Substitutions in a nanobody against a 10 kDa chaperonin

Target, a 10 kDa chaperonin from a marine sediment metagenome: MKLRPLHDYILVDQPQAKNISYGGIIIAGDQEKPLRGTVLEVGPGRFFCDKRIKPTVKVGDTVLFGKSVGEEVELDSNTTIFVLRETQILAVVE

Starting nanobody, numbered sequentially along its chain: QVQLVESGGGLVQVGGSLRLSCVVSGSVSSRYTVGWYRQAPGKRREMVADIYPVGDKEYAGSVKGRFTISRDNAKKTSYLQMNNVKPEDTGVYYCRLVYGSIYWGQGTQVTVSS

Here is the predicted structure of the unmutated complex.
Amino acid sequence: MKLRPLHDYILVDQPQAKNISYGGIIIAGDQEKPLRGTVLEVGPGRFFCDKRIKPTVKVGDTVLFGKSVGEEVELDSNTTIFVLRETQILAVVE
Amino acid sequence: QVQLVESGGGLVQVGGSLRLSCVVSGSVSSRYTVGWYRQAPGKRREMVADIYPVGDKEYAGSVKGRFTISRDNAKKTSYLQMNNVKPEDTGVYYCRLVYGSIYWGQGTQVTVSS
Repeated sequence: MKLRPLHDYILVDQPQAKNISYGGIIIAGDQEKPLRGTVLEVGPGRFFCDKRIKPTVKVGDTVLFGKSVGEEVELDSNTTIFVLRETQILAVVE
Repeated sequence: QVQLVESGGGLVQVGGSLRLSCVVSGSVSSRYTVGWYRQAPGKRREMVADIYPVGDKEYAGSVKGRFTISRDNAKKTSYLQMNNVKPEDTGVYYCRLVYGSIYWGQGTQVTVSS
């Protein structure tokens, strides 16, 4: 399955992003540490005042984002990615 | 297309060391994330180590302090130095590259014997 992000959605790979609820809850210690991921694809940006505003992240960027944000999508049995809004990305690691 | 070729797998004694290599071929920017995953029989493929373009590294808790990931961008090669290996480290080790898409190598077998 291949995804093409719309609007300001960003596809991100996060190798340790197993946000599997344990007993229906997220482990509390993880809430204070942002997740690190790699940008796979970048949407064209959202419209504002009849202009498309391109996201500032780019493919290959290492980004930090908060826990409990975005949507987890399984691409195949060995590959799961996150779909985030640009505003859910906290920083690019340089 | 991007291709990944692992090498360096084999038989190693408990407590021993082994170095795996992953050669990246094809047209890809040096701005890729590369890592190593492993799969033991009857288990899911699990992350072992990642190294990001900026040099940051992440390790699975079970290998931290024993394994070291590195990369040589000039040779388009990633290395996994496995020290003080344990029986639990036995499995097929896969190179994984992330840039625009996710790419996997064919895998190399590592068997830890007592």

All structures and outcomes here are computed predictions, untested by experiment.

Trial 1. Q: How does predicted affinity change with R31I and D56S in the starting template?
A: It falls. The binder's R31 (CDR1) forms a salt bridge with target D61, though near the like-charged K58, and its D56 (CDR2) forms one with target R36. Neither replacement is charged, but the variant has no reliable pose, and the two effects cannot be separated.

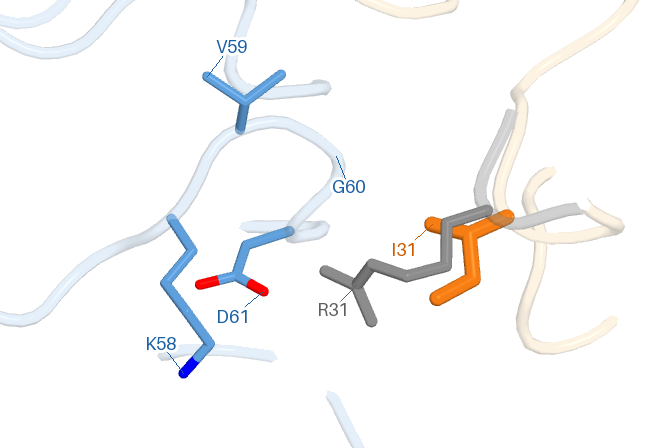
R31I, with the old side chain gray, the new one orange and target K58, V59, G60 and D61 blue. The close-ups each come from a single predicted structure, whose polar contacts are dashed; the text counts only contacts that most of the models share.

Trial 2. Q: If we introduce I102L, should we expect the binder to improve?
A: No, expect a decline. In CDR3, I102 packs against target D13, L40 and T79. Leucine is equally large but branches differently, so shape may matter here, although its placement is uncertain.

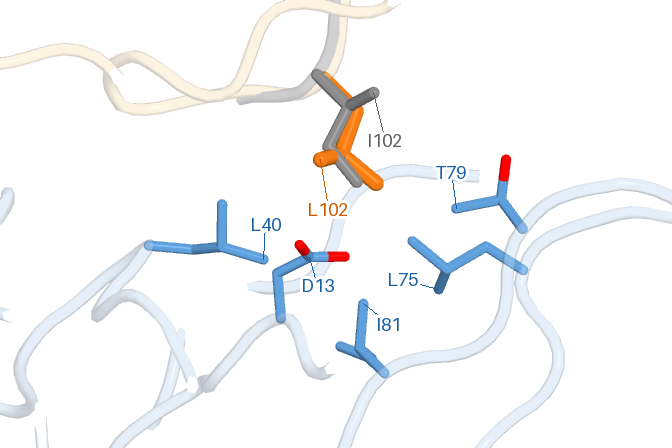
I102L beside target D13, L40 and T79.

Trial 3. Q: Should I expect G100L to boost binding?
A: No, weaker binding is predicted. G100 in CDR3 only grazes target L40, E41 and V59. Leucine might crowd this spot or restrict the loop, but no dependable pose shows which.

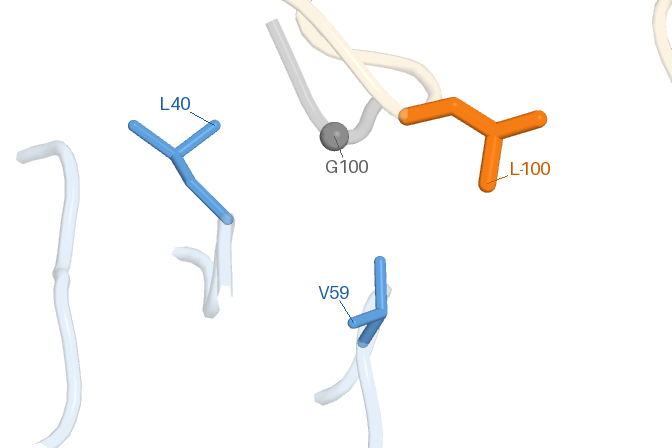
G100L near target L40 and V59.

Trial 4. Q: What happens to predicted affinity with Y52N and E58D?
A: It falls. In CDR2, Y52 rests against target R36 and T62, while E58 just brushes R36. Losing the aromatic ring could cost packing, but the variant is not confidently placed and neither substitution is tested alone.

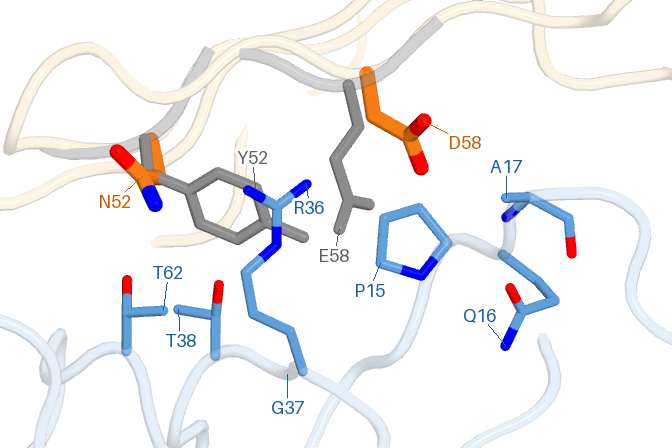
Y52N and E58D around target R36, T38 and T62.

Trial 5. Q: If we introduce D56L, should we expect an improvement?
A: Yes, improvement is expected, and this becomes the template. Leucine gives up the salt bridge with target R36 but still packs against it, plausibly suiting arginine's hydrocarbon stem. The binder's M47 gains target A17, and its Y52 shifts from R36 to G37.

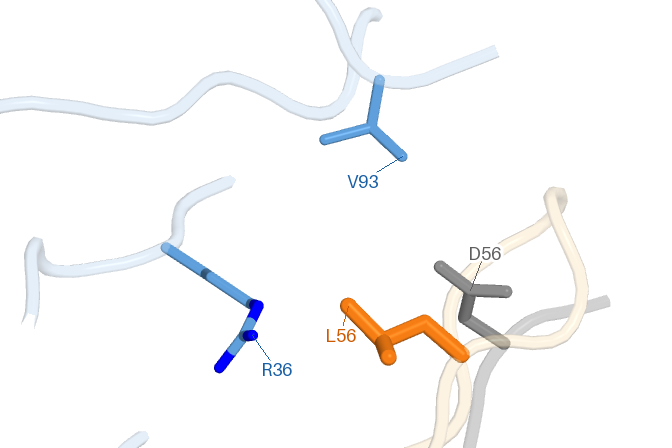
D56L beside target R36 and V93.

Trial 6. Q: Is R96S likely to boost binding?
A: No, expect a steep decline. R96 in CDR3 forms a salt bridge with target D13, which short, neutral serine cannot replace. The variant has no trustworthy pose, but that charge pair looks important.

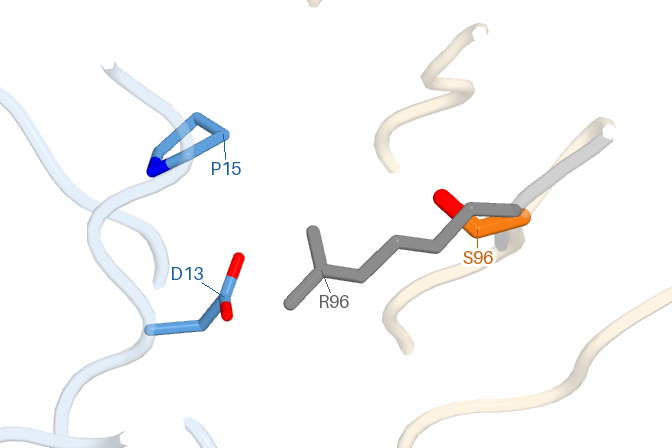
R96S, laid onto the template's pose, near target D13 and P15.

Trial 7. Q: How does predicted affinity respond to V98L?
A: It falls sharply. V98 in CDR3 sits against target D13, T38 and L40. The longer leucine may not fit there, though the model cannot settle on a pose.

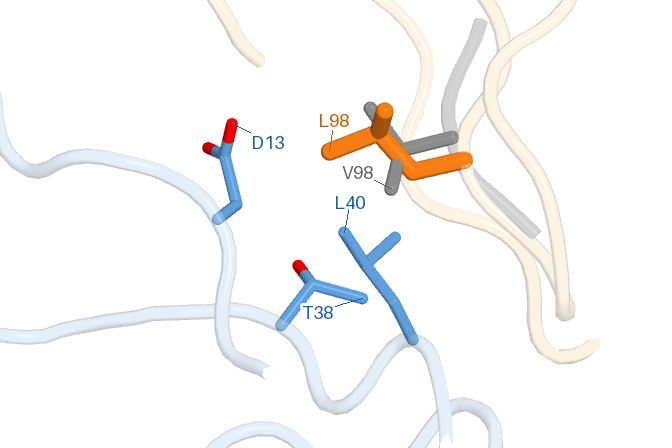
V98L among target D13, T38 and L40.

Trial 8. Q: If we introduce V98G, should the binder improve?
A: No, expect a large decline. Glycine leaves no side chain to meet target D13, T38 or L40 and may loosen CDR3. With no reliable pose, this remains an inference.

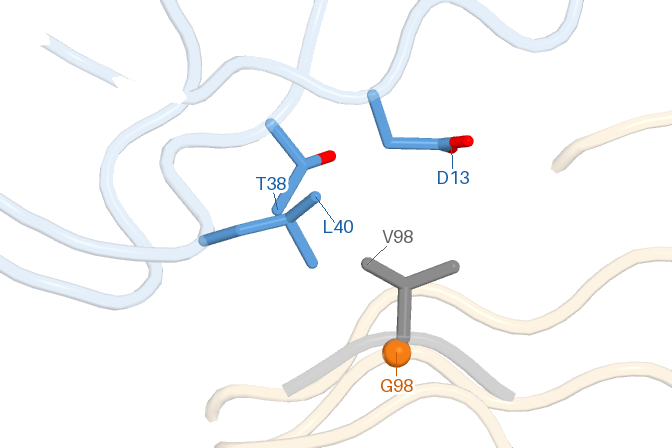
V98G, laid onto the template's pose, near target D13, T38 and L40.

Trial 9. Q: Should I expect Y52F to boost binding?
A: No, expect essentially no change, so the template keeps Y52. Phenylalanine retains the packing against target G37 and T62 and adds R36, suggesting that the ring matters more than the hydroxyl.

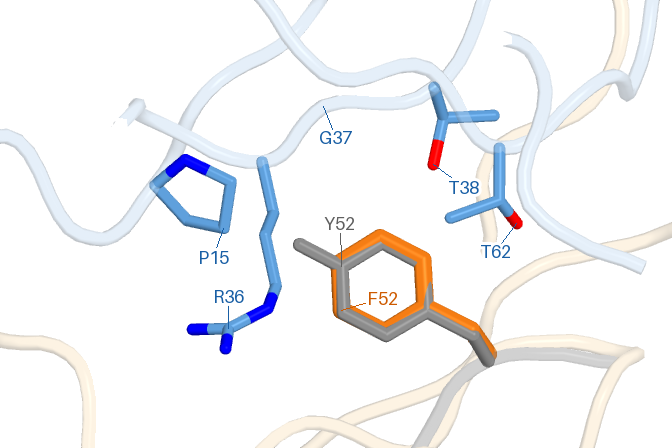
Y52F beside target R36, G37 and T62.

Trial 10. Q: What do E58D and V98A do to predicted affinity?
A: It rises, and both enter the template. The binder's E58 by now has a salt bridge with target R36; D58 keeps it and also touches Q16. A98 retains target D13 but releases T38 and L40, while the binder's I102 gains packing and its framework W104 a hydrogen bond, both with target T79. A methyl group may let CDR3 settle closer, but neither substitution can take sole credit.

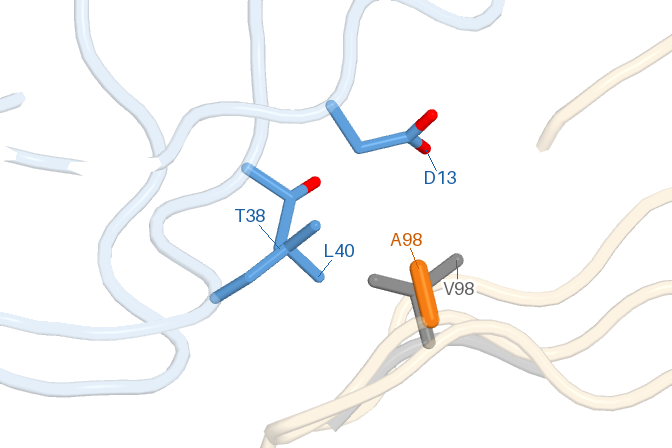
V98A near target D13, T38 and L40.

Trial 11. Q: If we introduce Y52Q and A98W, should we expect improvement?
A: No, expect a severe decline. Q52 trades the ring's packing on target P15 and G37 for hydrogen bonds to R36, T38 and T62. W98 leaves target D13 for L40, L75 and I81, and hydrogen-bonds to E41. Despite further new bonds, the binder's M47 and D50 lose target P15, and its V54 loses V93. Either substitution could be displacing the binder.

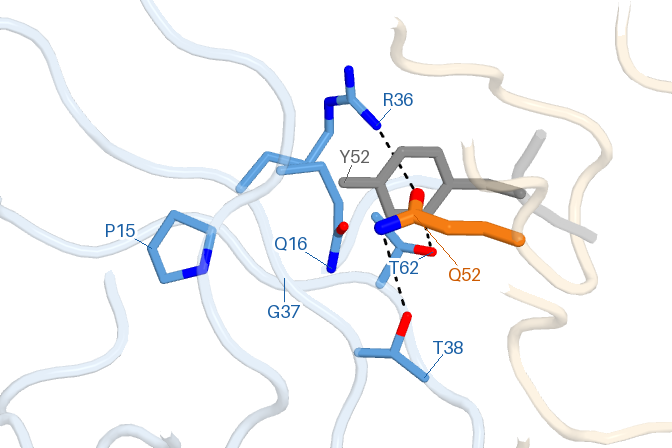
Y52Q near target P15, R36, T38 and T62.

Trial 12. Q: Is a boost in binding likely from Y99Q?
A: No, a decline is predicted. Y99 in CDR3 lies against target V59 and G60, whereas glutamine merely skims L40. A flat ring probably covers this patch better than a flexible polar chain.

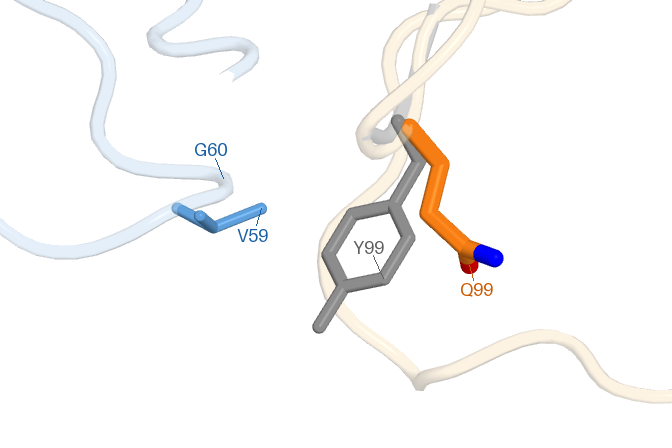
Y99Q beside target V59 and G60.

Trial 13. Q: How does predicted affinity change with Y52F and I102Y?
A: It drops steeply. F52 keeps target G37 and T62, exchanging P15 for R36. Y102 keeps isoleucine's contacts, adds target I81 and hydrogen-bonds to D13, but the binder's W104 loses its bond to T79. Since Y52F alone is neutral in trial 9, the bulky Y102 is the likelier cause.

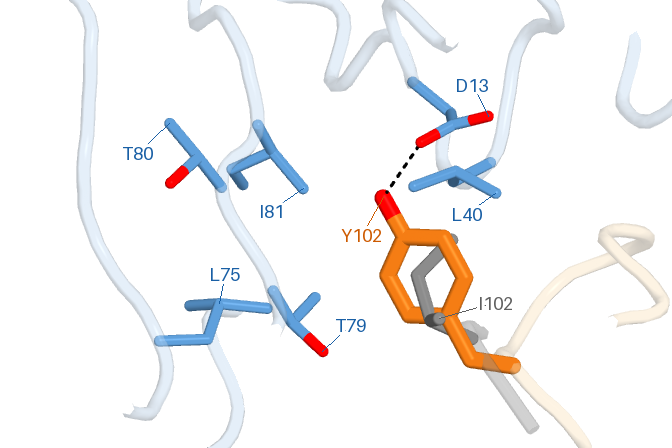
I102Y among target D13, L40, T79 and I81.

Trial 14. Q: If we introduce T33L, should the binder improve?
A: Yes, improvement is expected, and L33 joins the template. In CDR1, threonine packs against and hydrogen-bonds to target T38. Leucine loses the bond but spans T38 and P15, where nonpolar contact seems more useful. The binder's framework R44 also gains a salt bridge with target E74 and a hydrogen bond to the S77 backbone, and its Y52 bonds to the R36 backbone.

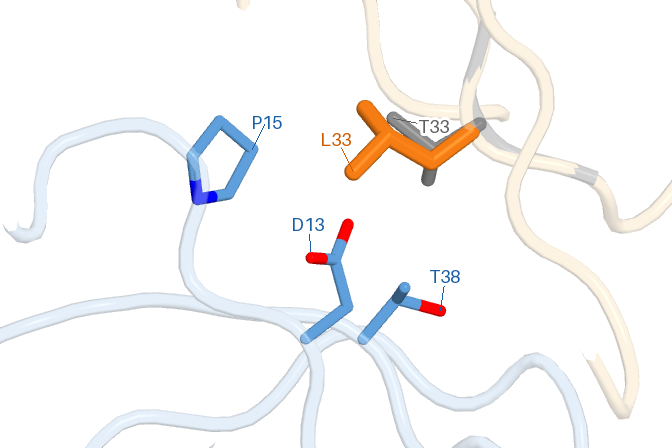
T33L near target P15 and T38.

Trial 15. Q: Should I expect R96Y to boost binding?
A: No, expect a large drop. Tyrosine has bulk but no positive charge for target D13. The pose is uncertain, but as with serine, the missing salt bridge is a plausible cause.

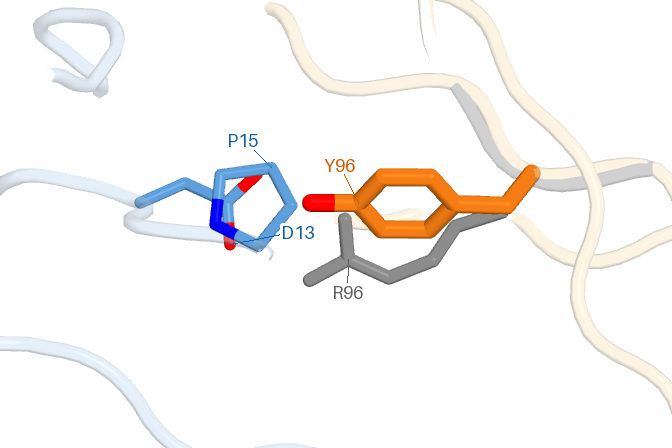
R96Y, laid onto the template's pose, near target D13 and P15.

Trial 16. Q: What does Y52F do to predicted affinity in the current template?
A: It holds steady, and Y52 stays. The ring still packs against target R36, G37 and T62. The hydrogen bond to the R36 backbone goes, as do the binder's R44 links to target E74 and S77, so these appear dispensable.

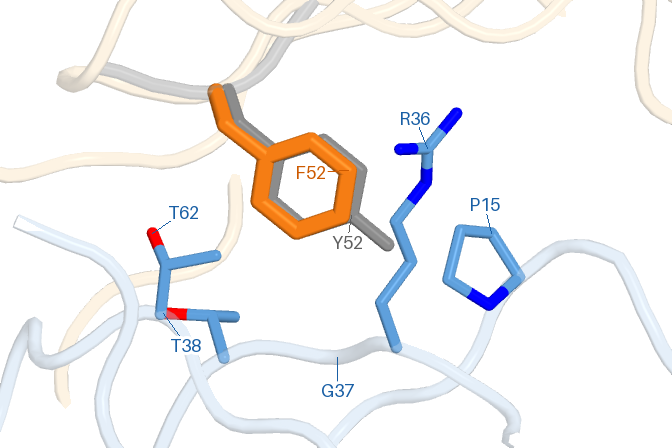
Y52F against target R36, G37 and T62.

The best design carries T33L, D56L, E58D and V98A, has a confidently modelled interface, and is predicted to bind far better than the start.

Final sequence: QVQLVESGGGLVQVGGSLRLSCVVSGSVSSRYLVGWYRQAPGKRREMVADIYPVGLKDYAGSVKGRFTISRDNAKKTSYLQMNNVKPEDTGVYYCRLAYGSIYWGQGTQVTVSS

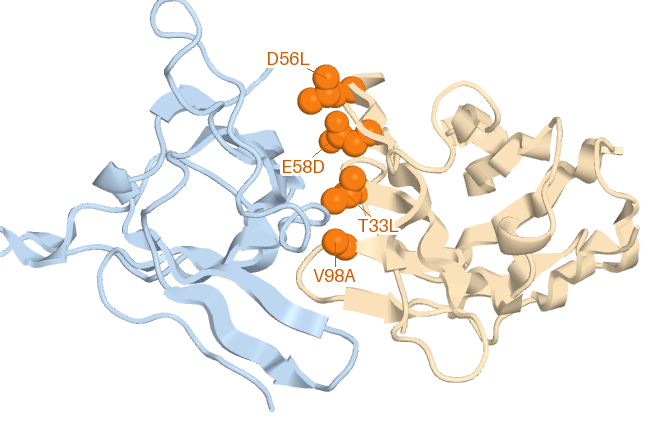
The final complex, with the target pale blue, the binder pale orange and side chains that differ from the start as orange spheres.

For this target, the predictions favor a charge pair surrounded by closely fitted packing. Binder position 96 needs arginine opposite target D13. Leucine suits position 33, against target P15 and T38, and position 56, against R36, whose charge is met by the binder's D58. Aromatic rings are favored at 52, over target R36, G37 and T62, and at 99, over V59 and G60. Isoleucine fits at 102, against target D13, L40 and T79, with glycine retained at 100. Alanine at 98 is favored, though tested only alongside D58. The binder's R31 pairs with target D61, but its contribution is never isolated.

The predictions argue against removing the charge at 96, putting glycine or anything larger than valine at 98, replacing the rings with polar amides, or adding bulk at 100 or 102. Extra hydrogen bonds do not reliably improve predicted binding, especially when existing contacts are lost.